# Fitting a minibinder to a DUF4280 domain-containing protein

The binder covers a patch of loops on its target, a DUF4280 domain-containing protein, where nonpolar side chains lie among several lysines and a glutamate. It is a 77-residue minibinder that meets this surface with helices 1 and 3. All structures and binding outcomes here are computed estimates, and none has been measured.

Target sequence: MGVLIQPEDGGTFEYIKDGATMICDKGSAPCQIKATKKVLTHNGVYSCSTIDKNPIVNTIDFAVCSITQKPCKGCISLLEWVDFKKDVFIEGKNALIDKTFINCAMGGKVQFLNSGQ

Starting binder: GNHLAEEARDARILPMLADLMMELVDLLERHDPRARRVHARIRALIEQLPDPRRRRNFRMVMNNYERYMDAEERARQ

Here is the predicted structure of the unmutated complex.
């Protein structure tokens, strides 16, 4: 078998794993994301992808929202992931990396504090 | 235009949306079919928002919830 050739993307980034810490700039507490897909990495931890934007399934909740003055749970309104890894897929959905973010329609920006590694 | 009146309307509508969305998620977690009715109420309230960018964004969110509800119904077949 010959040399394995991988895309060069200039990477100083980390893939997002189950349990990664997220914050919202309008929230009052961080949360830990739970991956939808149960596809293990080589380290035995599930990886997150662009499918992971359902607050129910992915347990996304930032406590009290400074925009609404109400709990984030239930009212968080996630849009679409931005700056995900375009050439890496987890069961057909793009992998998330540490620079990936998602906006909330209420007005917050959701980012990762760590990758869960 | 009357930016102060529009800002006041946004300030009134967003907490109402939050309450309805909290109800929607509670119903979805319980697999309660009334979720479809609350989803429709949210869509109607979204159209009262004066900012077209906010209306578009919330429509996208409601489309995501609709796909989630449809997928759950298919999984129960």
């Amino acid at each position: 078998m010959g040399v394995l050739i991988q895309p060069e993307d200039g990477g100083t980034f980390e893939y997002i794993k189950d349990g990664a810490t997220m914050i919202c700039d309008k929230g009052s507490a961080p949360c830990q994301i739970k991956a939808t897909k149960k596809v293990l990495t080589h380290n035995g931890v599930y990886s997150c992808s662009t499918i992971d934007k359902n607050p129910i399934v992915n347990t996304i909740d930032f406590a009290v929202c400074s925009i609404t003055q109400k709990p984030c749970k239930g009212c968080i309104s996630l849009l679409e992931w931005v700056d995900f890894k375009k050439d890496v897929f987890i069961e057909g959905k793009n992998a998330l990396i540490d620079k990936t973010f998602i906006n909330c329609a209420m007005g917050g920006k959701v980012q990762f504090l760590n990758s869960g590694q | 235009g009357n930016h102060l009146a529009e800002e006041a309307r946004d300030a009134r509508i967003l907490p109402m949306l939050a309450d309805l969305m909290m109800e929607l998620v509670d119903l979805l977690e319980r697999h309660d079919p009334r979720a479809r009715r609350v989803h429709a109420r949210i869509r109607a309230l979204i159209e009262q928002l004066p900012d077209p960018r906010r209306r578009r964004n919330f429509r996208m969110v409601m489309n995501n919830y609709e796909r989630y509800m449809d997928a759950e119904e298919r999984a129960r077949q």

Each step modifies the incumbent, the best design so far. Residues belong to the binder unless marked as the target's.

## 1. L17W/M22F/E29Q/F58H

Q: Does the L17W/M22F/E29Q/F58H variant bind less well than the starting design?

A: Yes, far less well in the prediction, so the start remains the incumbent. There, M22 rests against target P71 and G74, E29 forms a salt bridge with target K73, and F58 covers target S77, A105 and M106, the last of which L17 grazes. The variant has no reliable placement, leaving the cause uncertain.

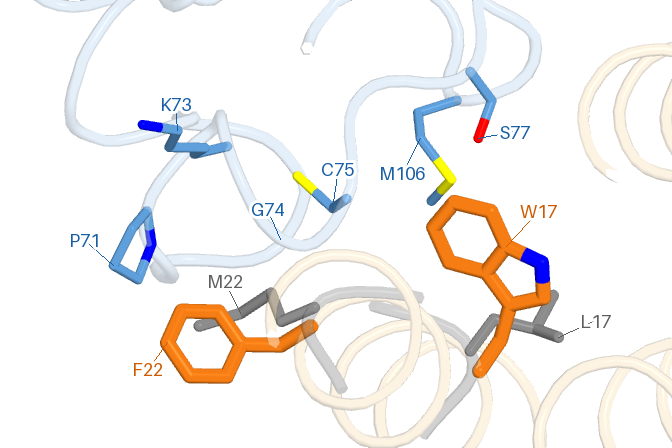
M22F and L17W near target P71, G74 and M106, with old side chains gray, new ones orange and target residues blue. These views use one predicted model apiece and draw its polar contacts as dashes; the text follows the consensus of the predictions, so the two can differ.

## 2. A18R/M22R/L28P/Y65F

Q: Should A18R/M22R/L28P/Y65F be avoided?

A: Yes, predicted binding drops sharply, and the set is discarded. No dependable complex emerges. Arginine may be too large where A18 fits against target T68 and C75, and the added charges could repel nearby target lysines. Proline may also distort helix 1 where L28 meets target I56.

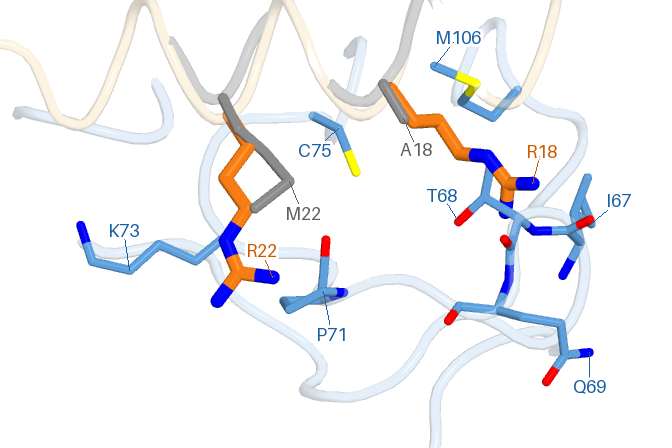
M22R and A18R, overlaid on the incumbent's pose, near target T68, P71 and C75.

## 3. V25Y

Q: Does V25Y reduce the binder's affinity for the target?

A: No, predicted affinity increases, and Y25 is kept. Valine at this helix 1 position touches target I56 and G74, while tyrosine also reaches target P55 and K73. The ring's broader coverage apparently outweighs the loss of E29's salt bridge to target K73.

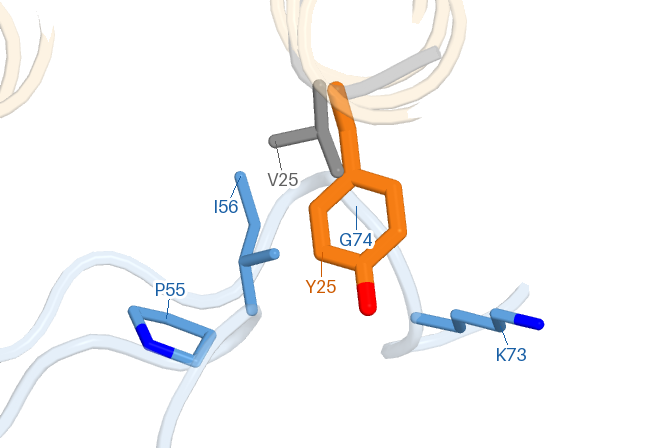
V25Y with target P55, I56, K73 and G74.

## 4. M60K

Q: True or false: M60K would cost the binder some binding.

A: False; it gains binding in the model and becomes the incumbent. M60, on helix 3, lies against target L79 and E80, whereas lysine makes no lasting contact. Elsewhere, P15, A18 and M22 pick up target T68, K70 and C75, respectively, and Y68 leaves target V57. Helix 1 may settle more closely, but the local contacts do not explain the gain.

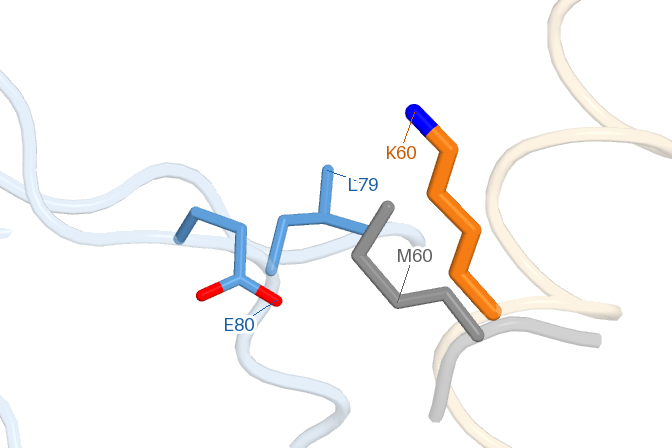
M60K beside target L79 and E80.

## 5. N57W/F58I/N64V

Q: Does the N57W/F58I/N64V variant bind less well than the incumbent?

A: Yes, it is predicted to bind far less well and is dropped. In the incumbent, N57 touches target L79, and N64 skims target K53 and E80. The variant's position is uncertain, but tryptophan might crowd target L79, and branched isoleucine may fit poorly where the flat F58 ring sits.

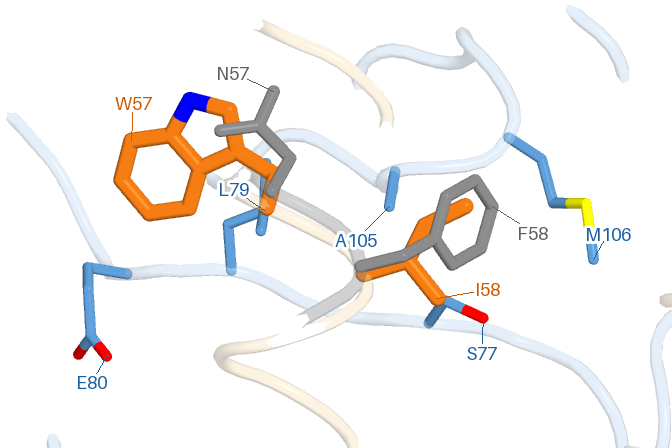
F58I and N57W, overlaid on the incumbent's pose, near target S77, L79, A105 and M106.

## 6. M21Q/Y25T/R54V/V61T

Q: Should M21Q/Y25T/R54V/V61T be avoided?

A: Yes, computed binding falls steeply, so the incumbent stays. Beforehand, M21 meets target C75, Y25 covers target I56 and G74, and V61 meets target S77, while R54 only brushes the surface. Smaller or more polar side chains plausibly erode this packing, though there is no trustworthy complex to show it.

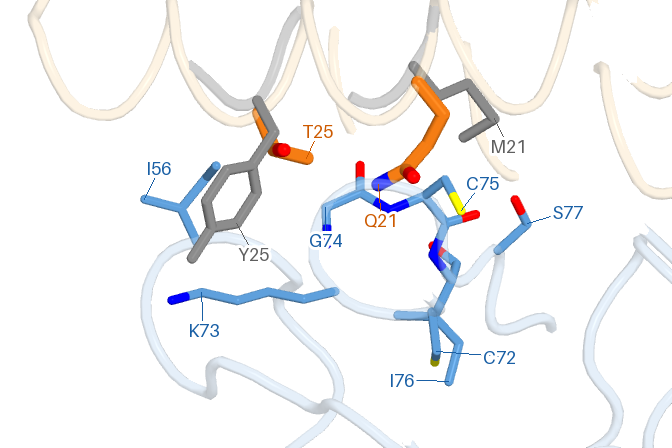
M21Q and Y25T, overlaid on the incumbent's pose, near target I56, G74 and C75.

## 7. P15V/R53E/N64D/Y65W

Q: Does P15V/R53E/N64D/Y65W reduce affinity?

A: No, modelled affinity rises, and all four replacements carry forward. D64 turns a glancing contact into a salt bridge with target K53, despite the like charge of target E80 nearby. The larger W65 ring extends tyrosine's contact with target P55 to target N54 and I56.

V15 keeps target K70 but loses target T68, and position 53 still has no stable partner. A18 and M22 give up target K70 and C75, respectively. D64 and W65 are plausible contributors, but neither is tested alone.

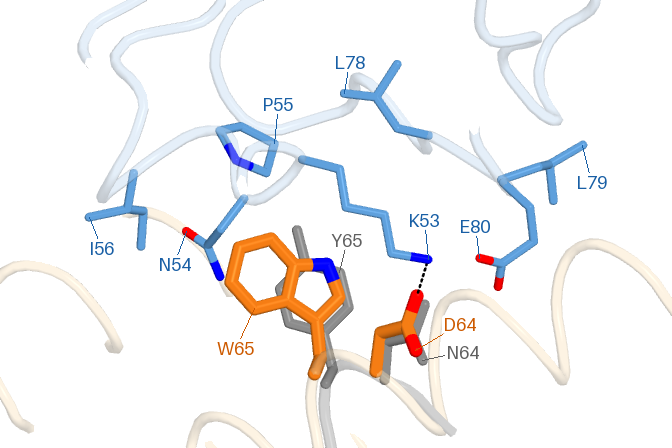
Y65W and N64D with target K53, N54, P55, I56 and E80.

## 8. Y25L

Q: True or false: Y25L would cost the binder some binding.

A: True, predicted binding is weaker, and Y25 stays. Leucine still reaches target I56, K73 and G74 but misses target P55. E29 regains its salt bridge with target K73, which does not make up the difference. Together with step 3, this suggests that the ring's reach is worth more than that charge pair.

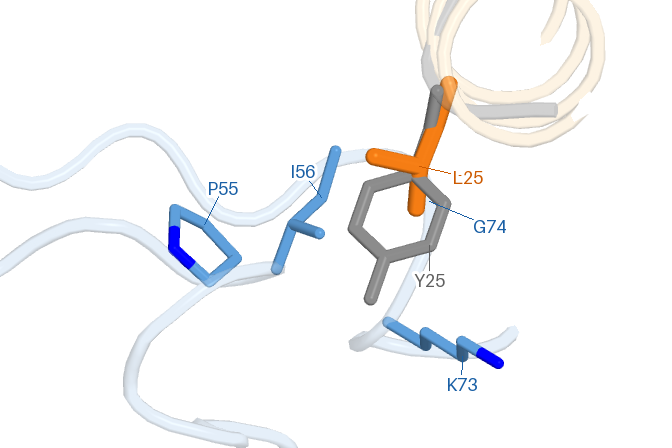
Y25L with target P55, I56, K73 and G74.

## 9. F58L/W65L/Y68F

Q: Does the F58L/W65L/Y68F variant bind less well than the incumbent?

A: Yes, far less well by prediction, and it is set aside. L58 keeps target A105 but loses target S77 and M106, and L65 holds none of tryptophan's contacts. F68 trades target I56 for V57, and M21 leaves target C75. Shrinking the helix 3 aromatics probably costs more than is recovered by a new hydrogen bond from Y25 to the backbone of target I76 and the restored E29 salt bridge.

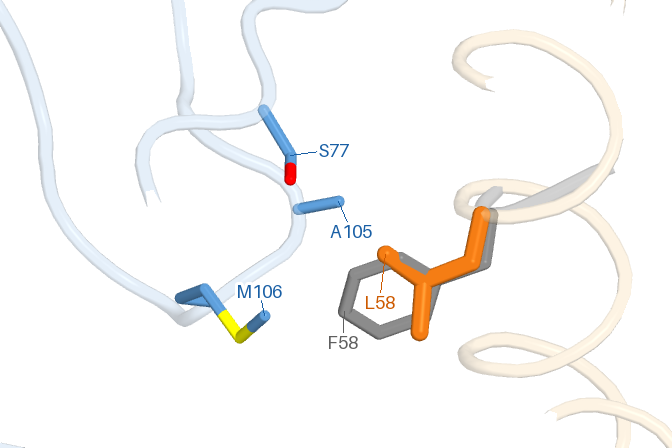
F58L with target S77, A105 and M106.

## 10. M22S/L28Q/F58Q/W65M

Q: Should M22S/L28Q/F58Q/W65M be avoided?

A: Yes, binding is expected to drop greatly, and the incumbent holds. All four original side chains lie against the target, including M22 at target P71 and G74 and L28 at target I56. Three become polar and the fourth loses its rings. Lost nonpolar packing is a likely cause, although the variant cannot be placed with confidence.

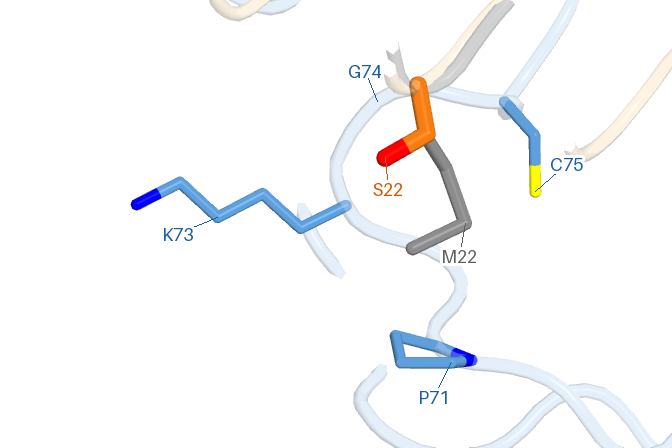
M22S, overlaid on the incumbent's pose, near target P71, K73, G74 and C75.

## 11. L14K

Q: Does L14K reduce affinity?

A: No, predicted affinity seems steady, so the incumbent keeps L14. Leucine only grazes target I67, T68 and M106 from helix 1. Lysine donates a hydrogen bond to the backbone of target M106, while M22 gains target K70 and Y68 gains target V57. The new bond may do little more than replace one with water.

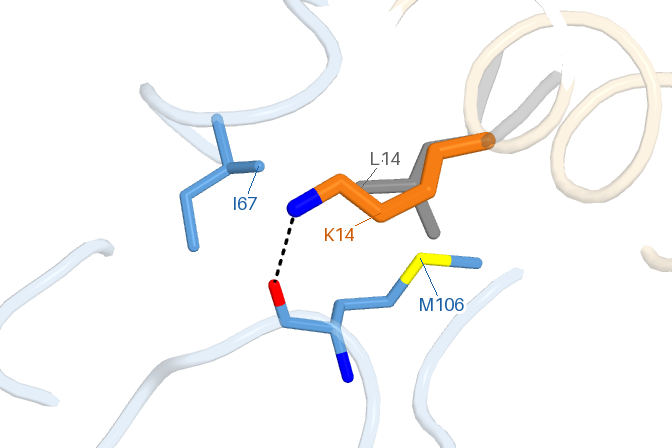
L14K beside target I67 and M106.

## 12. L14V/L17Q/E29K/F58A

Q: True or false: L14V/L17Q/E29K/F58A would cost the binder some binding.

A: True, much of the predicted binding is lost, and the set is rejected. L14, L17 and E29 touch the target only lightly, so removing the F58 ring is the leading suspect. K29 could also repel target K73. With four changes and no reliable complex, neither idea is established.

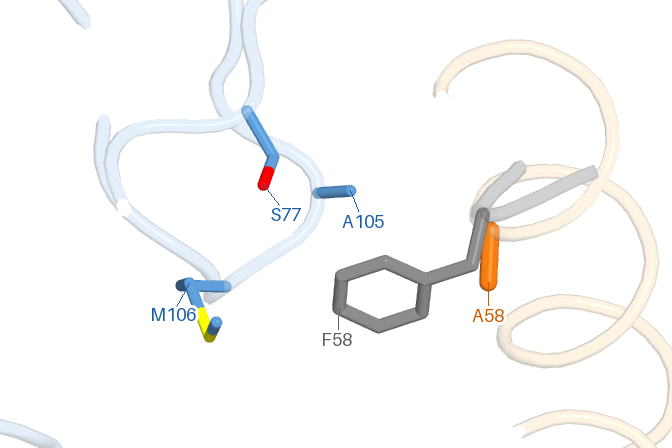
F58A, overlaid on the incumbent's pose, near target S77, A105 and M106.

## 13. M21I/E29Y/N57Q/Y68F

Q: Does the M21I/E29Y/N57Q/Y68F variant bind less well than the incumbent?

A: Yes, the model has it binding far less well, and nothing is kept. I21 still meets target C75, Q57 still meets target L79, and Y29 just brushes target I56. F68 moves from target N54 and I56 to V57.

Along helix 1, A18, D19 and Y25 lose their packing against target C75, K70 and I56, respectively, although hydrogen bonds form to the target backbone at G74 and I76. This suggests a less favorable seating of the helix, which cannot be traced to one replacement.

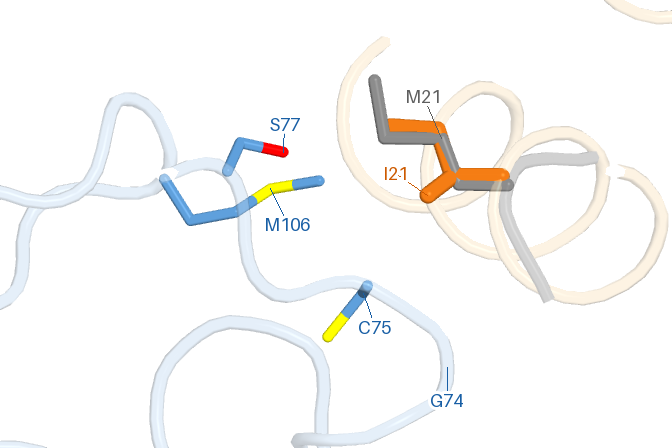
M21I with target G74, C75, S77 and M106.

## 14. L14K/L28I/R54L

Q: Should L14K/L28I/R54L be avoided?

A: No, it boosts predicted binding and becomes the incumbent. K14 both lies against target M106 and hydrogen bonds to its backbone. I28 retains target I56, and L54 lightly touches target A105, where arginine has no steady contact. M22 gains target K70, W65 loses target N54, and Y68 exchanges target I56 for V57. Since L14K alone is about neutral, the gain presumably needs L28I, R54L or both, perhaps together with K14.

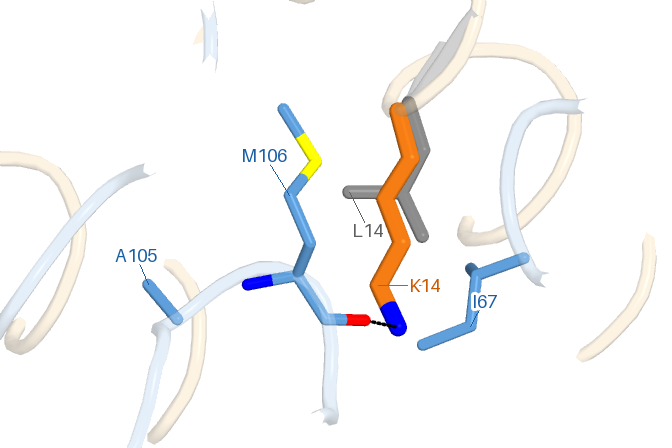
L14K with target I67, A105 and M106.

## 15. V15E/Y25N/I28V/V61T

Q: Does V15E/Y25N/I28V/V61T reduce affinity?

A: Yes, computed affinity decreases greatly, and the incumbent is unchanged. The variant finds no convincing placement. Shortening both Y25 and I28 probably uncovers the nonpolar patch around target I56. Glutamate at 15 could in principle pair with target K70, but it does not rescue this set.

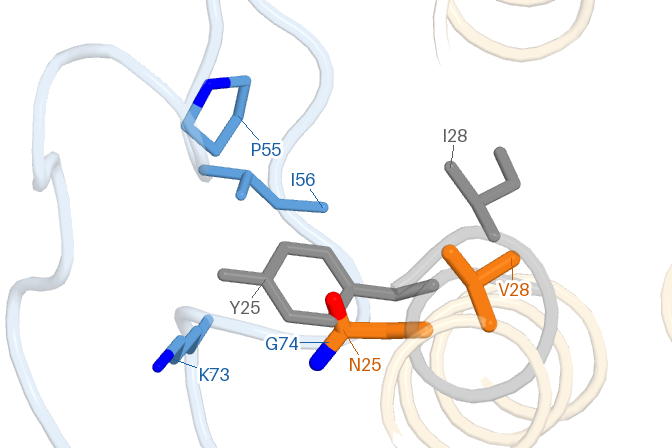
Y25N and I28V with target P55, I56, K73 and G74.

## 16. V15W/M21Q/L54W/F58L

Q: True or false: V15W/M21Q/L54W/F58L would cost the binder some binding.

A: True, the predicted loss is large, and the variant is discarded. Glutamine puts a polar group where M21 meets target C75, leucine removes the F58 ring, and the tryptophans add bulk near target K70 and A105. Any of these could contribute, and the modelled complex is too uncertain to separate them.

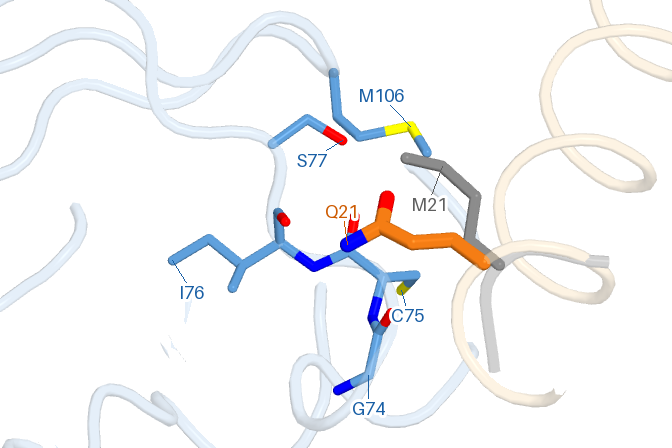
M21Q, overlaid on the incumbent's pose, near target G74, C75, S77 and M106.

## What this target wants from a binder

The best design comes from step 14 and is predicted to bind far better than the start. It carries L14K/P15V/V25Y/L28I/R53E/R54L/M60K/N64D/Y65W.

Final binder: GNHLAEEARDARIKVMLADLMMELYDLIERHDPRARRVHARIRALIEQLPDPELRRNFRKVMNDWERYMDAEERARQ

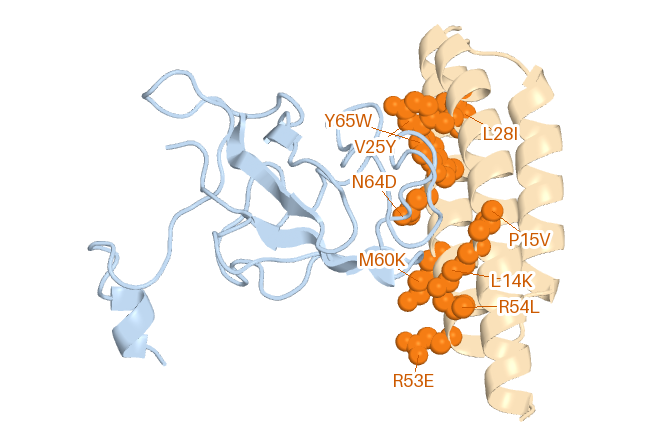
The final complex, with the target pale blue, the binder pale orange and side chains that differ from the start as orange spheres.

The predictions favor broad aromatic cover of target P55 and I56, supplied by Y25 and W65, with I28 and Y68 alongside. Tyrosine at 25 has the clearest support, beating both valine and leucine in single replacements. Lysine also beats methionine at 60, for reasons that remain unclear.

On helix 1, the favored designs keep small A18 and flexible, nonpolar M21 and M22 against the target loop from T68 to C75. On helix 3, they keep F58 over target S77, A105 and M106, flanked by N57 and V61. Every variant lacking F58 fares far worse, though each carries other changes too. Charged side chains complete the modelled interface: D19 pairs with target K70, D64 with target K53, and K14 with the backbone of target M106.

The predictions argue against shrinking the interface aromatics, against sets that make the nonpolar contacts polar, and against giving up the Y25 ring to recover a salt bridge.